# Designing a minibinder against an MBL fold metallo-hydrolase

A phenylalanine projected from a loop at the heart of this site, with histidines to one side and a cluster of other phenylalanines to the other. The target was an MBL fold metallo-hydrolase from Bullifex, possibly one domain of it, and the binder was a helical protein of 75 residues. All structures and binding effects described here were computed, and none was measured.

Target sequence: MIITPLSVGAFQTNCYIVQDDNSTFLIDAPAPGEVIINKLKQNKLIPDLLILTHGHFDHVLGIKELKKEFPNLKIAISAQDSKYLSDDGERITRDIAFFNEDLFYNKMVSYLPVDKADIILKEGDVIKGLTVIETPGHTPGSICLLSDSERVLFSGDTLFQSSIGRTDFYNSNYSDMVSSLNKLKSLDDDIIVLPGHGPSTKIGFEKKNNPYL

Starting binder: MEVPPKNEEEAKEKLRKILKEEFGASDEEAEEFIEKYFKVAMDLPYRLGLSEEQSFLAALNLILEIFEEFLKRYR

Structure prediction before any mutation:
């Protein structure tokens, strides 16, 4: 398994290009999707699956561009966050971004609408050798993806180096985050954490040093 | 551009430098853009649940994108 991280766009959202023996898949799809597409083309890779850690727009706004370039790309997300990829998702994204007349809004809207999901994920599902761990808190449908064989956890916006995803805003839940973090504390110390933002870390390091664990 | 600003003043100071040195902004243009857009640019990453440092980095990047678009339209 080869994992190529990309930090994309104004929000510096991490996308992961993952190559296994015979396939390429993506974890999260920030805008501009052109950055992801260019990296895929440089390496002569064609992705067949996009797995979304959660439905916030900084992780999904590259979908429109990716589907245009790769029409057979399938999209997977949790049931609880699938609404971010629907007509309700467009409205929710607009509410988060604030409707206004400036260049911020117009740029973000240019990436809409995004395609709906093809695959709905739940706790314990295995996809591309990754086990789905439901970790609600940051969003209702936040997930982590564990490769036990590669000793990596794609944590989305649940666990960061020395921080966690915020839970004091729209559609978040602190109590759920506490429970979800307790699930992650049960993982082996040597597991590498590949988060949705910022640098990689390790479960063991975060157990020792993260003020929220 | 990988190290996030640690506070608002550091973020604004980095913005002033980049706007003037890399984008050719006058002192007045840089201050006008920061005053007009900094609070708005901070609101988006906070609503996405980014950390404070991640939010300062995002705000910096968003304002630079706005200034670049301004240059294309008005210079």
């Amino acid at each position: 398994m080869i994992i190529t991280p990309l930090s994309v766009g104004a929000f510096q959202t991490n996308c992961y290009i993952v190559q296994d023996d015979n396939s390429t898949f993506l974890i999260d799809a920030p805008a501009p999707g052109e950055v992801i597409i260019n990296k895929l083309k440089q390496n002569k890779l064609i992705p067949d699956l996009l797995i979304l850690t959660h439905g916030h727009f900084d992780h999904v706004l590259g979908i429109k561009e990716l589907k245009k370039e790769f029409p057979n790309l399938k999209i997977a997300i949790s049931a609880q966050d699938s609404k971010y990829l629907s007509d309700d998702g467009e409205r929710i994204t607009r509410d988060i971004a604030f409707f206004n007349e400036d260049l911020f809004y117009n740029k973000m809207v240019s990436y809409l609408p995004v395609d709906k999901a093809d695959i709905i994920l739940k706790e314990g599902d295995v996809i591309k050798g990754l086990t789905v761990i439901e970790t609600p808190g940051h969003t209702p449908g936040s997930i982590c993806l564990l490769s036990d064989s590669e000793r990596v956890l794609f944590s989305g916006d649940t666990l960061f180096q020395s921080s966690i995803g915020r839970t004091d805003f729209y559609n978040s839940n602190y109590s759920d985050m506490v429970s979800s973090l307790n699930k992650l504390k049960s993982l082996d110390d040597d597991i590498i954490v590949l988060p949705g933002h910022g640098p990689s870390t390790k479960i063991g390091f975060e157990k020792k040093n993260n003020p929220y664990l | 551009m990988e190290v996030p600003p640690k506070n608002e003043e550091e973020a604004k100071e980095k913005l002033r430098k980049i706007l003037k040195e890399e984008f050719g902004a006058s002192d007045e243009e840089a201050e006008e853009f920061i005053e007009k857009y900094f609070k708005v640019a901070m609101d988006l990453p906070y609503r996405l649940g980014l950390s404070e440092e991640q939010s300062f980095l995002a705000a910096l990047n968003l304002i630079l994108e706005i200034f670049e678009e301004f240059l294309k339209r008005y210079r």

The central phenylalanine was the target's Phe11, covered by the binder's helix 2, helix 3 and the loop between them. In each trial a script edited the incumbent, the best design so far. Edited residues always belong to the binder, and the residues they touch belong to the target.

## The rim of the site

Trial 1 made Tyr46→Phe/Leu57→Asp. Tyr46, in helix 2, lay against the target's Arg166 and hydrogen-bonded to it through the backbone, while Leu57, in helix 3, touched Gln12. The variant ranked lower and could not be placed reliably on the target. Phenylalanine preserves both ring and backbone, so the new charge at 57 was the likelier cause, though neither edit was tested alone.

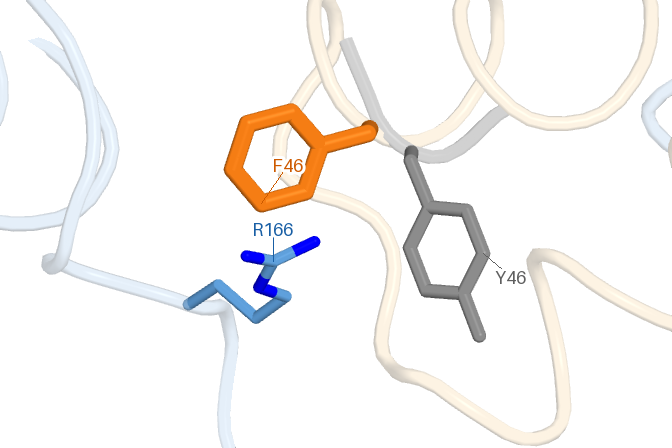
Tyr46→Phe beside the target's Arg166, with the old side chain gray, the new one orange and target residues blue. Here and below, any dashes link polar atoms that lie close in one sampled model; only those that persist from model to model count as bonds in the text.

Trial 2 made Leu50→Phe/Arg73→Met. Leu50, in the connecting loop, sat against the target's Phe11 and His197, and Arg73, in helix 3, grazed Leu103. The result was a predicted loss, again with an uncertain binding position. A rigid ring may have fitted poorly in the leucine's space, but there were no dependable contacts to confirm this.

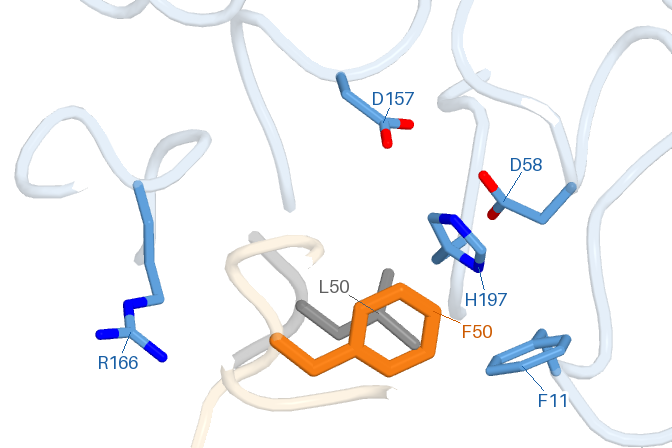
Leu50→Phe among the target's Phe11, Asp58, Arg166 and His197.

Trial 3 made Val40→Gln/Ser51→Thr. Val40, in helix 2, contacted the target's Phe104, while Ser51, in the loop, only brushed Ser163. The pair was predicted to be beneficial and entered the incumbent. Gln40 now met Phe99, and Thr51 met Phe160. The binder's Gln54 also reached Phe160, and its Leu50 gained a backbone hydrogen bond to Arg166. Glutamine's length and threonine's extra methyl group plausibly helped cover aromatic surface on opposite sides of the site.

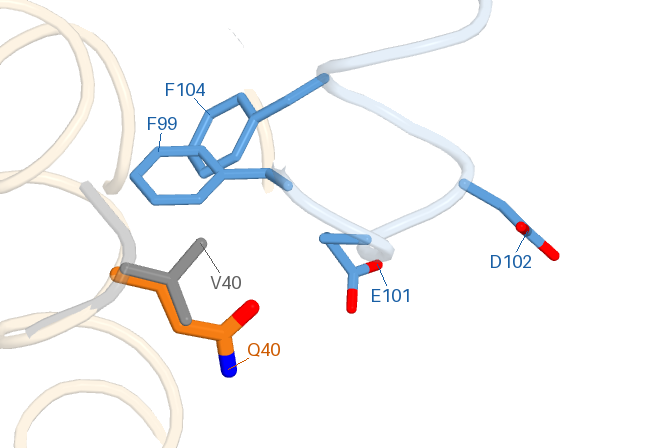
Val40→Gln near the target's Phe99, Glu101 and Phe104.

## The end of helix 2 and the Phe11 loop

Trial 4 made Arg47→Tyr/Gly49→Phe/Ile63→Leu. Arg47 rested on the target's Ile96, Gly49 shared a backbone-to-backbone hydrogen bond with Arg166, and Ile63, in helix 3, was at the fringe of Phe104. A large predicted loss followed, and no trustworthy model of the complex emerged. Glycine allows close approach and unusual backbone angles, so a ring in the turn after helix 2 was a plausible source of trouble, although the other edits could have contributed.

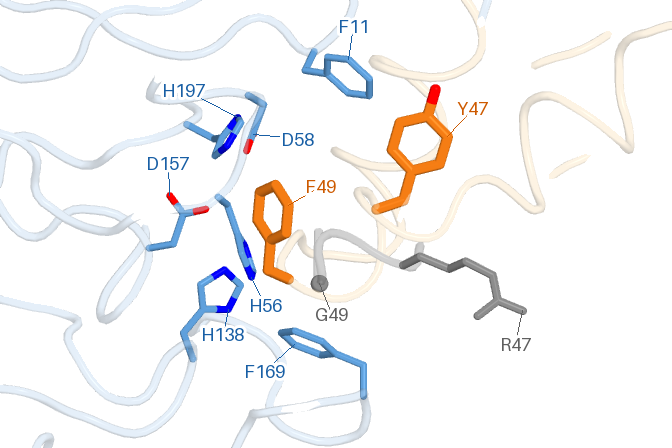
Gly49→Phe and Arg47→Tyr, laid onto the earlier design's pose, near the target's His56, His138, Phe169 and His197.

Trial 5 made Pro45→Asp/Leu48→Met, both in helix 2. Pro45 touched the target's Phe11. Leu48 filled a pocket lined by Phe11, His56, Phe57, Asp58 and Ile96, and its backbone hydrogen-bonded to His56 and His138. This variant ranked far lower. Asp45 hardly reached Phe11, while Met48 lost its packing with His56 and Ile96 and the bond to His138. The binder's Gly49 also let go of Arg166. Unbranched methionine may have filled the pocket less snugly, and a carboxylate beside Phe11 may have been costly too.

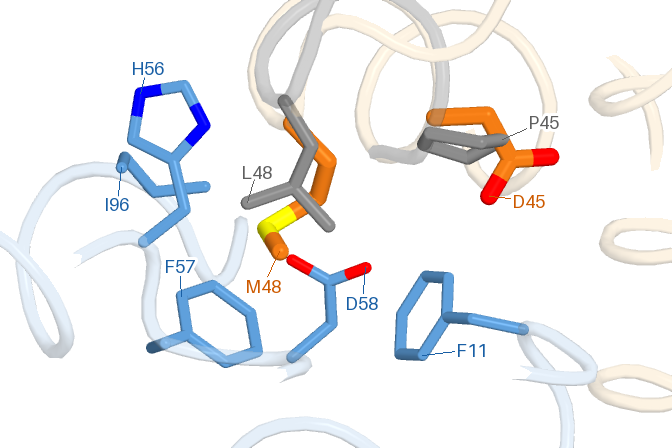
Leu48→Met and Pro45→Asp with the target's Phe11, His56, Phe57, Asp58 and Ile96.

Trial 6 made Pro45→Ala/Asn61→His/Glu65→Asp. Pro45 still leaned on the target's Phe11. In helix 3, Asn61 touched Ala10 and hydrogen-bonded to its backbone, and Glu65 skimmed Ala10 and Lys107. The variant outperformed the incumbent in silico and replaced it. Ala45 made no lasting contact, His61 spanned Ala10 and Gln12, and Asp65 remained marginal. The binder's Tyr37 gained Phe99, while its Tyr46 traded the bond to Arg166 for one to the backbone of Asp168 and a contact with Phe169. Alanine may have steadied the helix and histidine broadened its coverage, but the credit could not be divided.

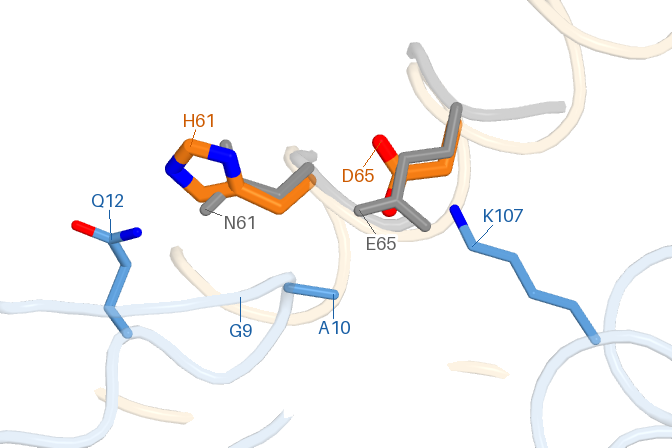
Asn61→His and Glu65→Asp near the target's Ala10, Gln12 and Lys107.

## The His56 pocket and the Phe99 patch

Trial 7 made Gln40→Asp/Leu48→Tyr/Glu69→Arg. Gln40 lay against the target's Phe99 and Asn100, with a hydrogen bond to the Asn100 backbone. Leu48 occupied its pocket, and Glu69, in helix 3, touched Leu103. The combination was predicted to be strongly deleterious. Asp40 scarcely reached Phe99. Tyr48 shifted toward Thr93, Ile96 and Ala97, bonding to the Thr93 backbone but abandoning His56, Asp58 and His138. Arg69 brought a positive charge close to Lys107. Short reach, excess bulk and charge repulsion were all possible causes.

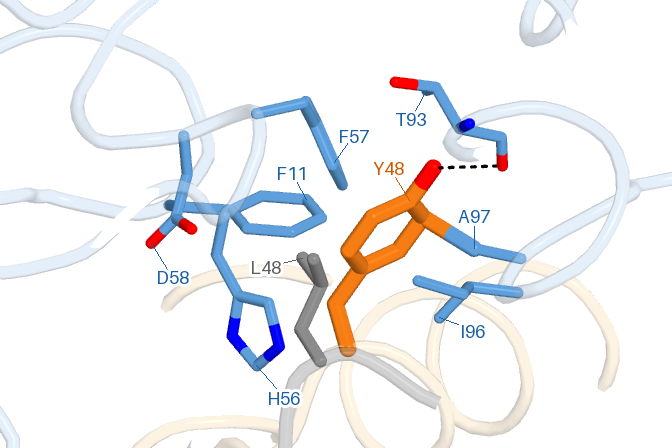
Leu48→Tyr with the target's Phe11, His56, Phe57, Thr93, Ile96 and Ala97.

Trial 8 made Tyr37→Pro/Leu48→Ile. Tyr37, in helix 2, contacted the target's Phe99 and Glu101 and hydrogen-bonded to the latter, while Leu48 sat against Phe11, His56, Phe57 and Asp58. The design ranked lower. Ile48 kept those neighbors and the bond to His56, losing the one to His138, whereas Pro37 had no stable contact. Removing the tyrosine and putting proline in a helix could explain much of the loss, so the case against isoleucine was weak.

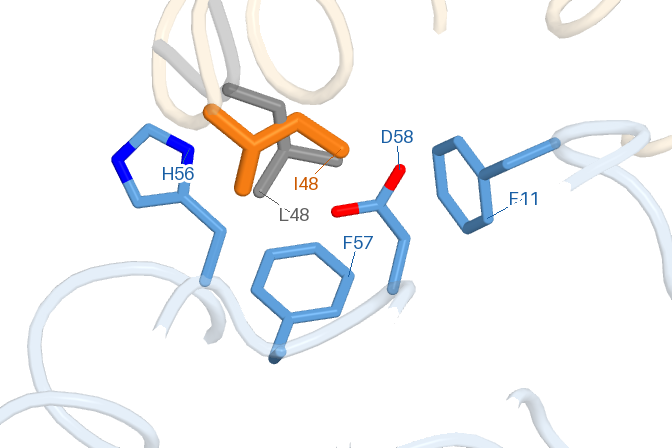
Leu48→Ile among the target's Phe11, His56, Phe57 and Asp58.

## The Arg166 loop and the aromatic core

Trial 9 made Gly49→His/Leu62→Thr. Gly49 held its backbone bond to the target's Arg166, and Leu62, in helix 3, covered Ala10, Phe11 and Phe104. The predicted loss was large. His49 kept the bond and added contacts with His138, Arg166 and Phe169, but the binder's neighboring Leu48 lost its bond to His56. Thr62 touched Phe99 and Phe104 and left Phe11. The added bulk may have disturbed the turn, while a smaller, polar residue probably suited the aromatic core poorly.

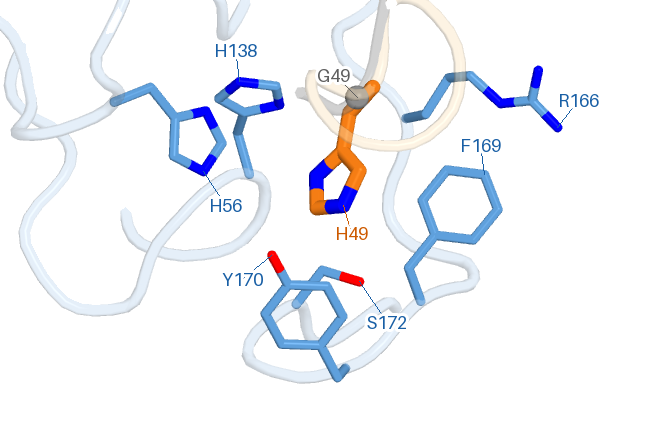
Gly49→His beside the target's His56, His138, Arg166 and Phe169.

Trial 10 made Leu44→Ala/Arg73→Glu. Leu44, in helix 2, nestled among the target's Phe11, Phe57, Phe99 and Phe104, and Arg73 lay on Leu103. The variant underperformed in silico. Ala44 retained only Phe99, Glu73 drew away from Leu103, and the binder's Tyr37 lost Phe99. A methyl group probably left a gap between the rings that leucine had filled.

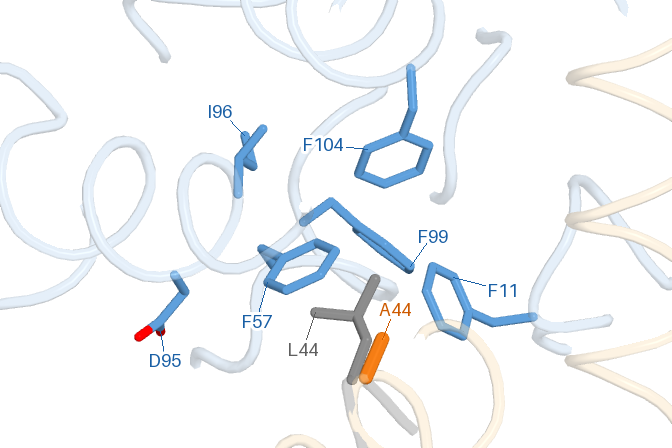
Leu44→Ala amid the target's Phe11, Phe57, Phe99 and Phe104.

Trial 11 made Gly49→Ala/Ile66→Phe. Gly49 was bonded to the backbone of the target's Arg166, and Ile66, in helix 3, touched Phe99 and Glu101. These edits ranked far below the incumbent. Ala49 contacted Arg166 and Phe169 without the hydrogen bond, and Phe66 moved to Leu103. The binder's Tyr37 lost Phe99 and Glu101, and its Gln40 lost the bond to Asn100. The turn may not have tolerated even a methyl group, but the disruption around Phe99 suggested a cost from Phe66 as well.

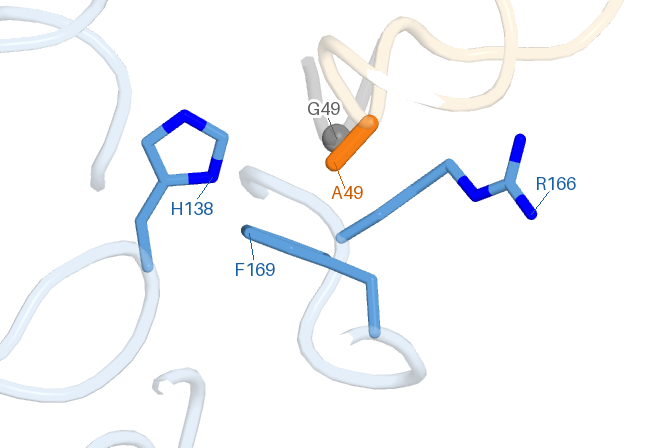
Gly49→Ala next to the target's His138, Arg166 and Phe169.

Trial 12 made Leu48→Trp/Ala58→Thr. Leu48 was seated in the His56 pocket, and the binder's Ala58, in helix 3, lay against the target's Phe11. A large loss was predicted. Thr58 kept Phe11 and added a hydrogen bond to the Ala10 backbone. Trp48 touched Phe11, Phe57 and Ile96 but lost His56, Asp58 and its backbone bonds, and the binder's Leu44 lost Phe57. Like tyrosine, tryptophan seemed too large to sit where leucine had.

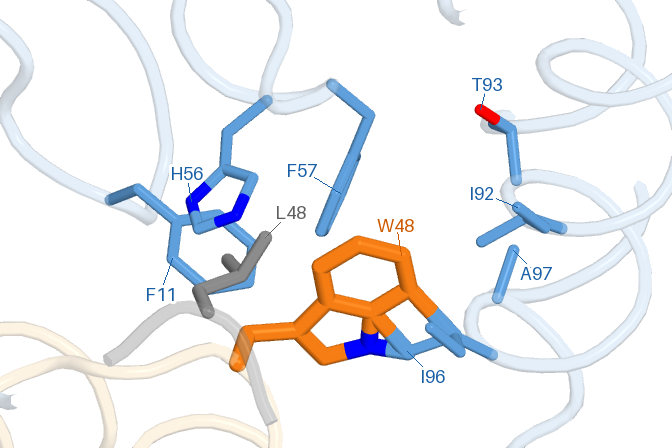
Leu48→Trp with the target's Phe11, His56, Phe57 and Ile96.

## Helix 3 beside Phe104 and Lys107

Trial 13 made Leu62→Ile/Asp65→Glu. Leu62 contacted the target's Ala10, Phe11 and Phe104, while Asp65 only grazed Ala10. The pair gave a predicted gain and was carried forward, restoring the original glutamate. Ile62 bridged Phe11, Phe99 and Phe104, and Glu65 lay against Phe104 and formed a salt bridge with Lys107. The binder's Tyr46 regained its backbone bond to Arg166 as Gly49 lost its own, so any advantage of glycine probably lay in its size or flexibility. Isoleucine's nonpolar branching and glutamate's longer reach may both have helped.

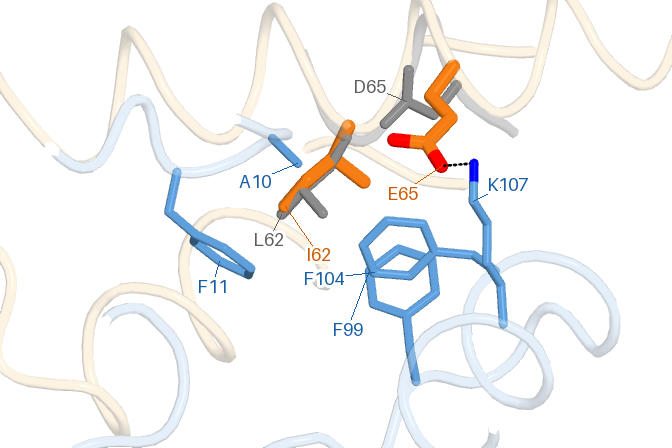
Leu62→Ile and Asp65→Glu with the target's Phe11, Phe99, Phe104 and Lys107.

Trial 14 made Tyr46→Phe/Leu48→Phe/Glu65→Asp. Tyr46 engaged the target's Arg166, Leu48 filled its pocket with a backbone bond to His56, and Glu65 met Phe104 and Lys107. The changes were predicted to be deleterious. Phe46 preserved the Arg166 contacts, which added to the suspicion of Asp57 in trial 1. Phe48 left His56 and Phe57 for Ile96, Ala97 and Met108, and Asp65 kept Phe104 without the salt bridge. Another displaced ring at 48 was the likeliest cause.

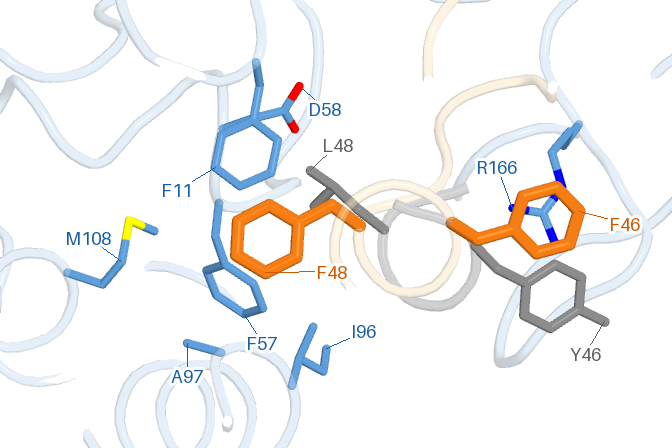
Leu48→Phe and Tyr46→Phe with the target's Phe11, Phe57, Ile96, Met108 and Arg166.

Trial 15 made Glu65→Gln/Arg73→His. Glu65 touched the target's Phe104 and paired with Lys107, and Arg73 rested on Leu103. The edits were predicted to be about neutral, and the incumbent stayed. Gln65 and His73 kept the Phe104 and Leu103 contacts, but the salt bridge disappeared. Unless His73 compensated, that charge pair contributed little.

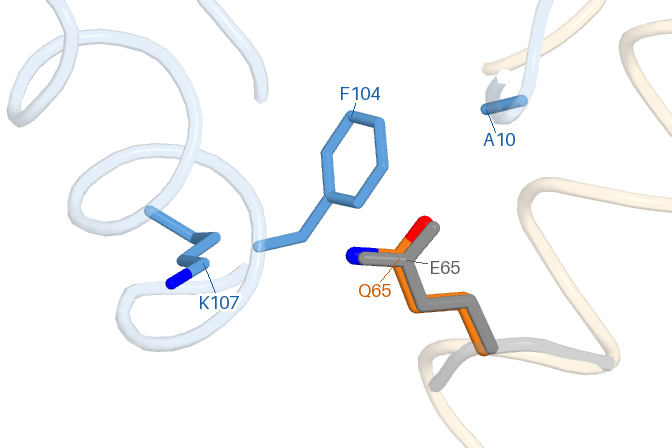
Glu65→Gln near the target's Ala10, Phe104 and Lys107.

## The interface as a whole

The best design came from trial 13. It carried Val40→Gln/Pro45→Ala/Ser51→Thr/Asn61→His/Leu62→Ile, ranked far above the starting binder and had a confidently modelled interface.

Final binder: MEVPPKNEEEAKEKLRKILKEEFGASDEEAEEFIEKYFKQAMDLAYRLGLTEEQSFLAALHIILEIFEEFLKRYR

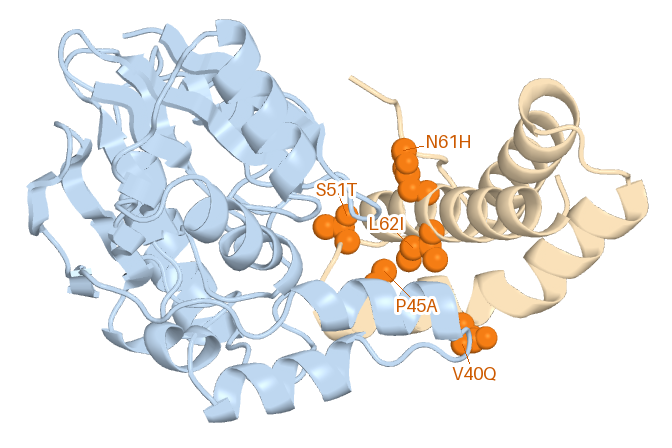
The final complex, with the target pale blue, the binder pale orange and side chains that differ from the start as orange spheres.

Every trial combined edits, so preferences at single positions remained inferences. At the center, the predictions favored medium-sized aliphatic side chains on the binder: Leu48 in the His56 pocket, Leu44 and Ile62 among the target's phenylalanines, Leu50 between Phe11 and His197, and Ile66 beside Phe99. They also favored glycine at 49, where every variant with a side chain suffered a large predicted loss.

Around that core, they favored the binder's Tyr37 and Gln40 at the Phe99 patch, an aromatic residue at 46 against Arg166, Thr51 by Phe160, His61 over Ala10 and Gln12, and alanine at 45. Glutamate or glutamine served at 65. The predictions argued against rings at 48, 50 and 66, small or polar replacements at 44 and 62, proline at 37, aspartate at 40, 45 or 57, and a positive charge facing the target's Lys107.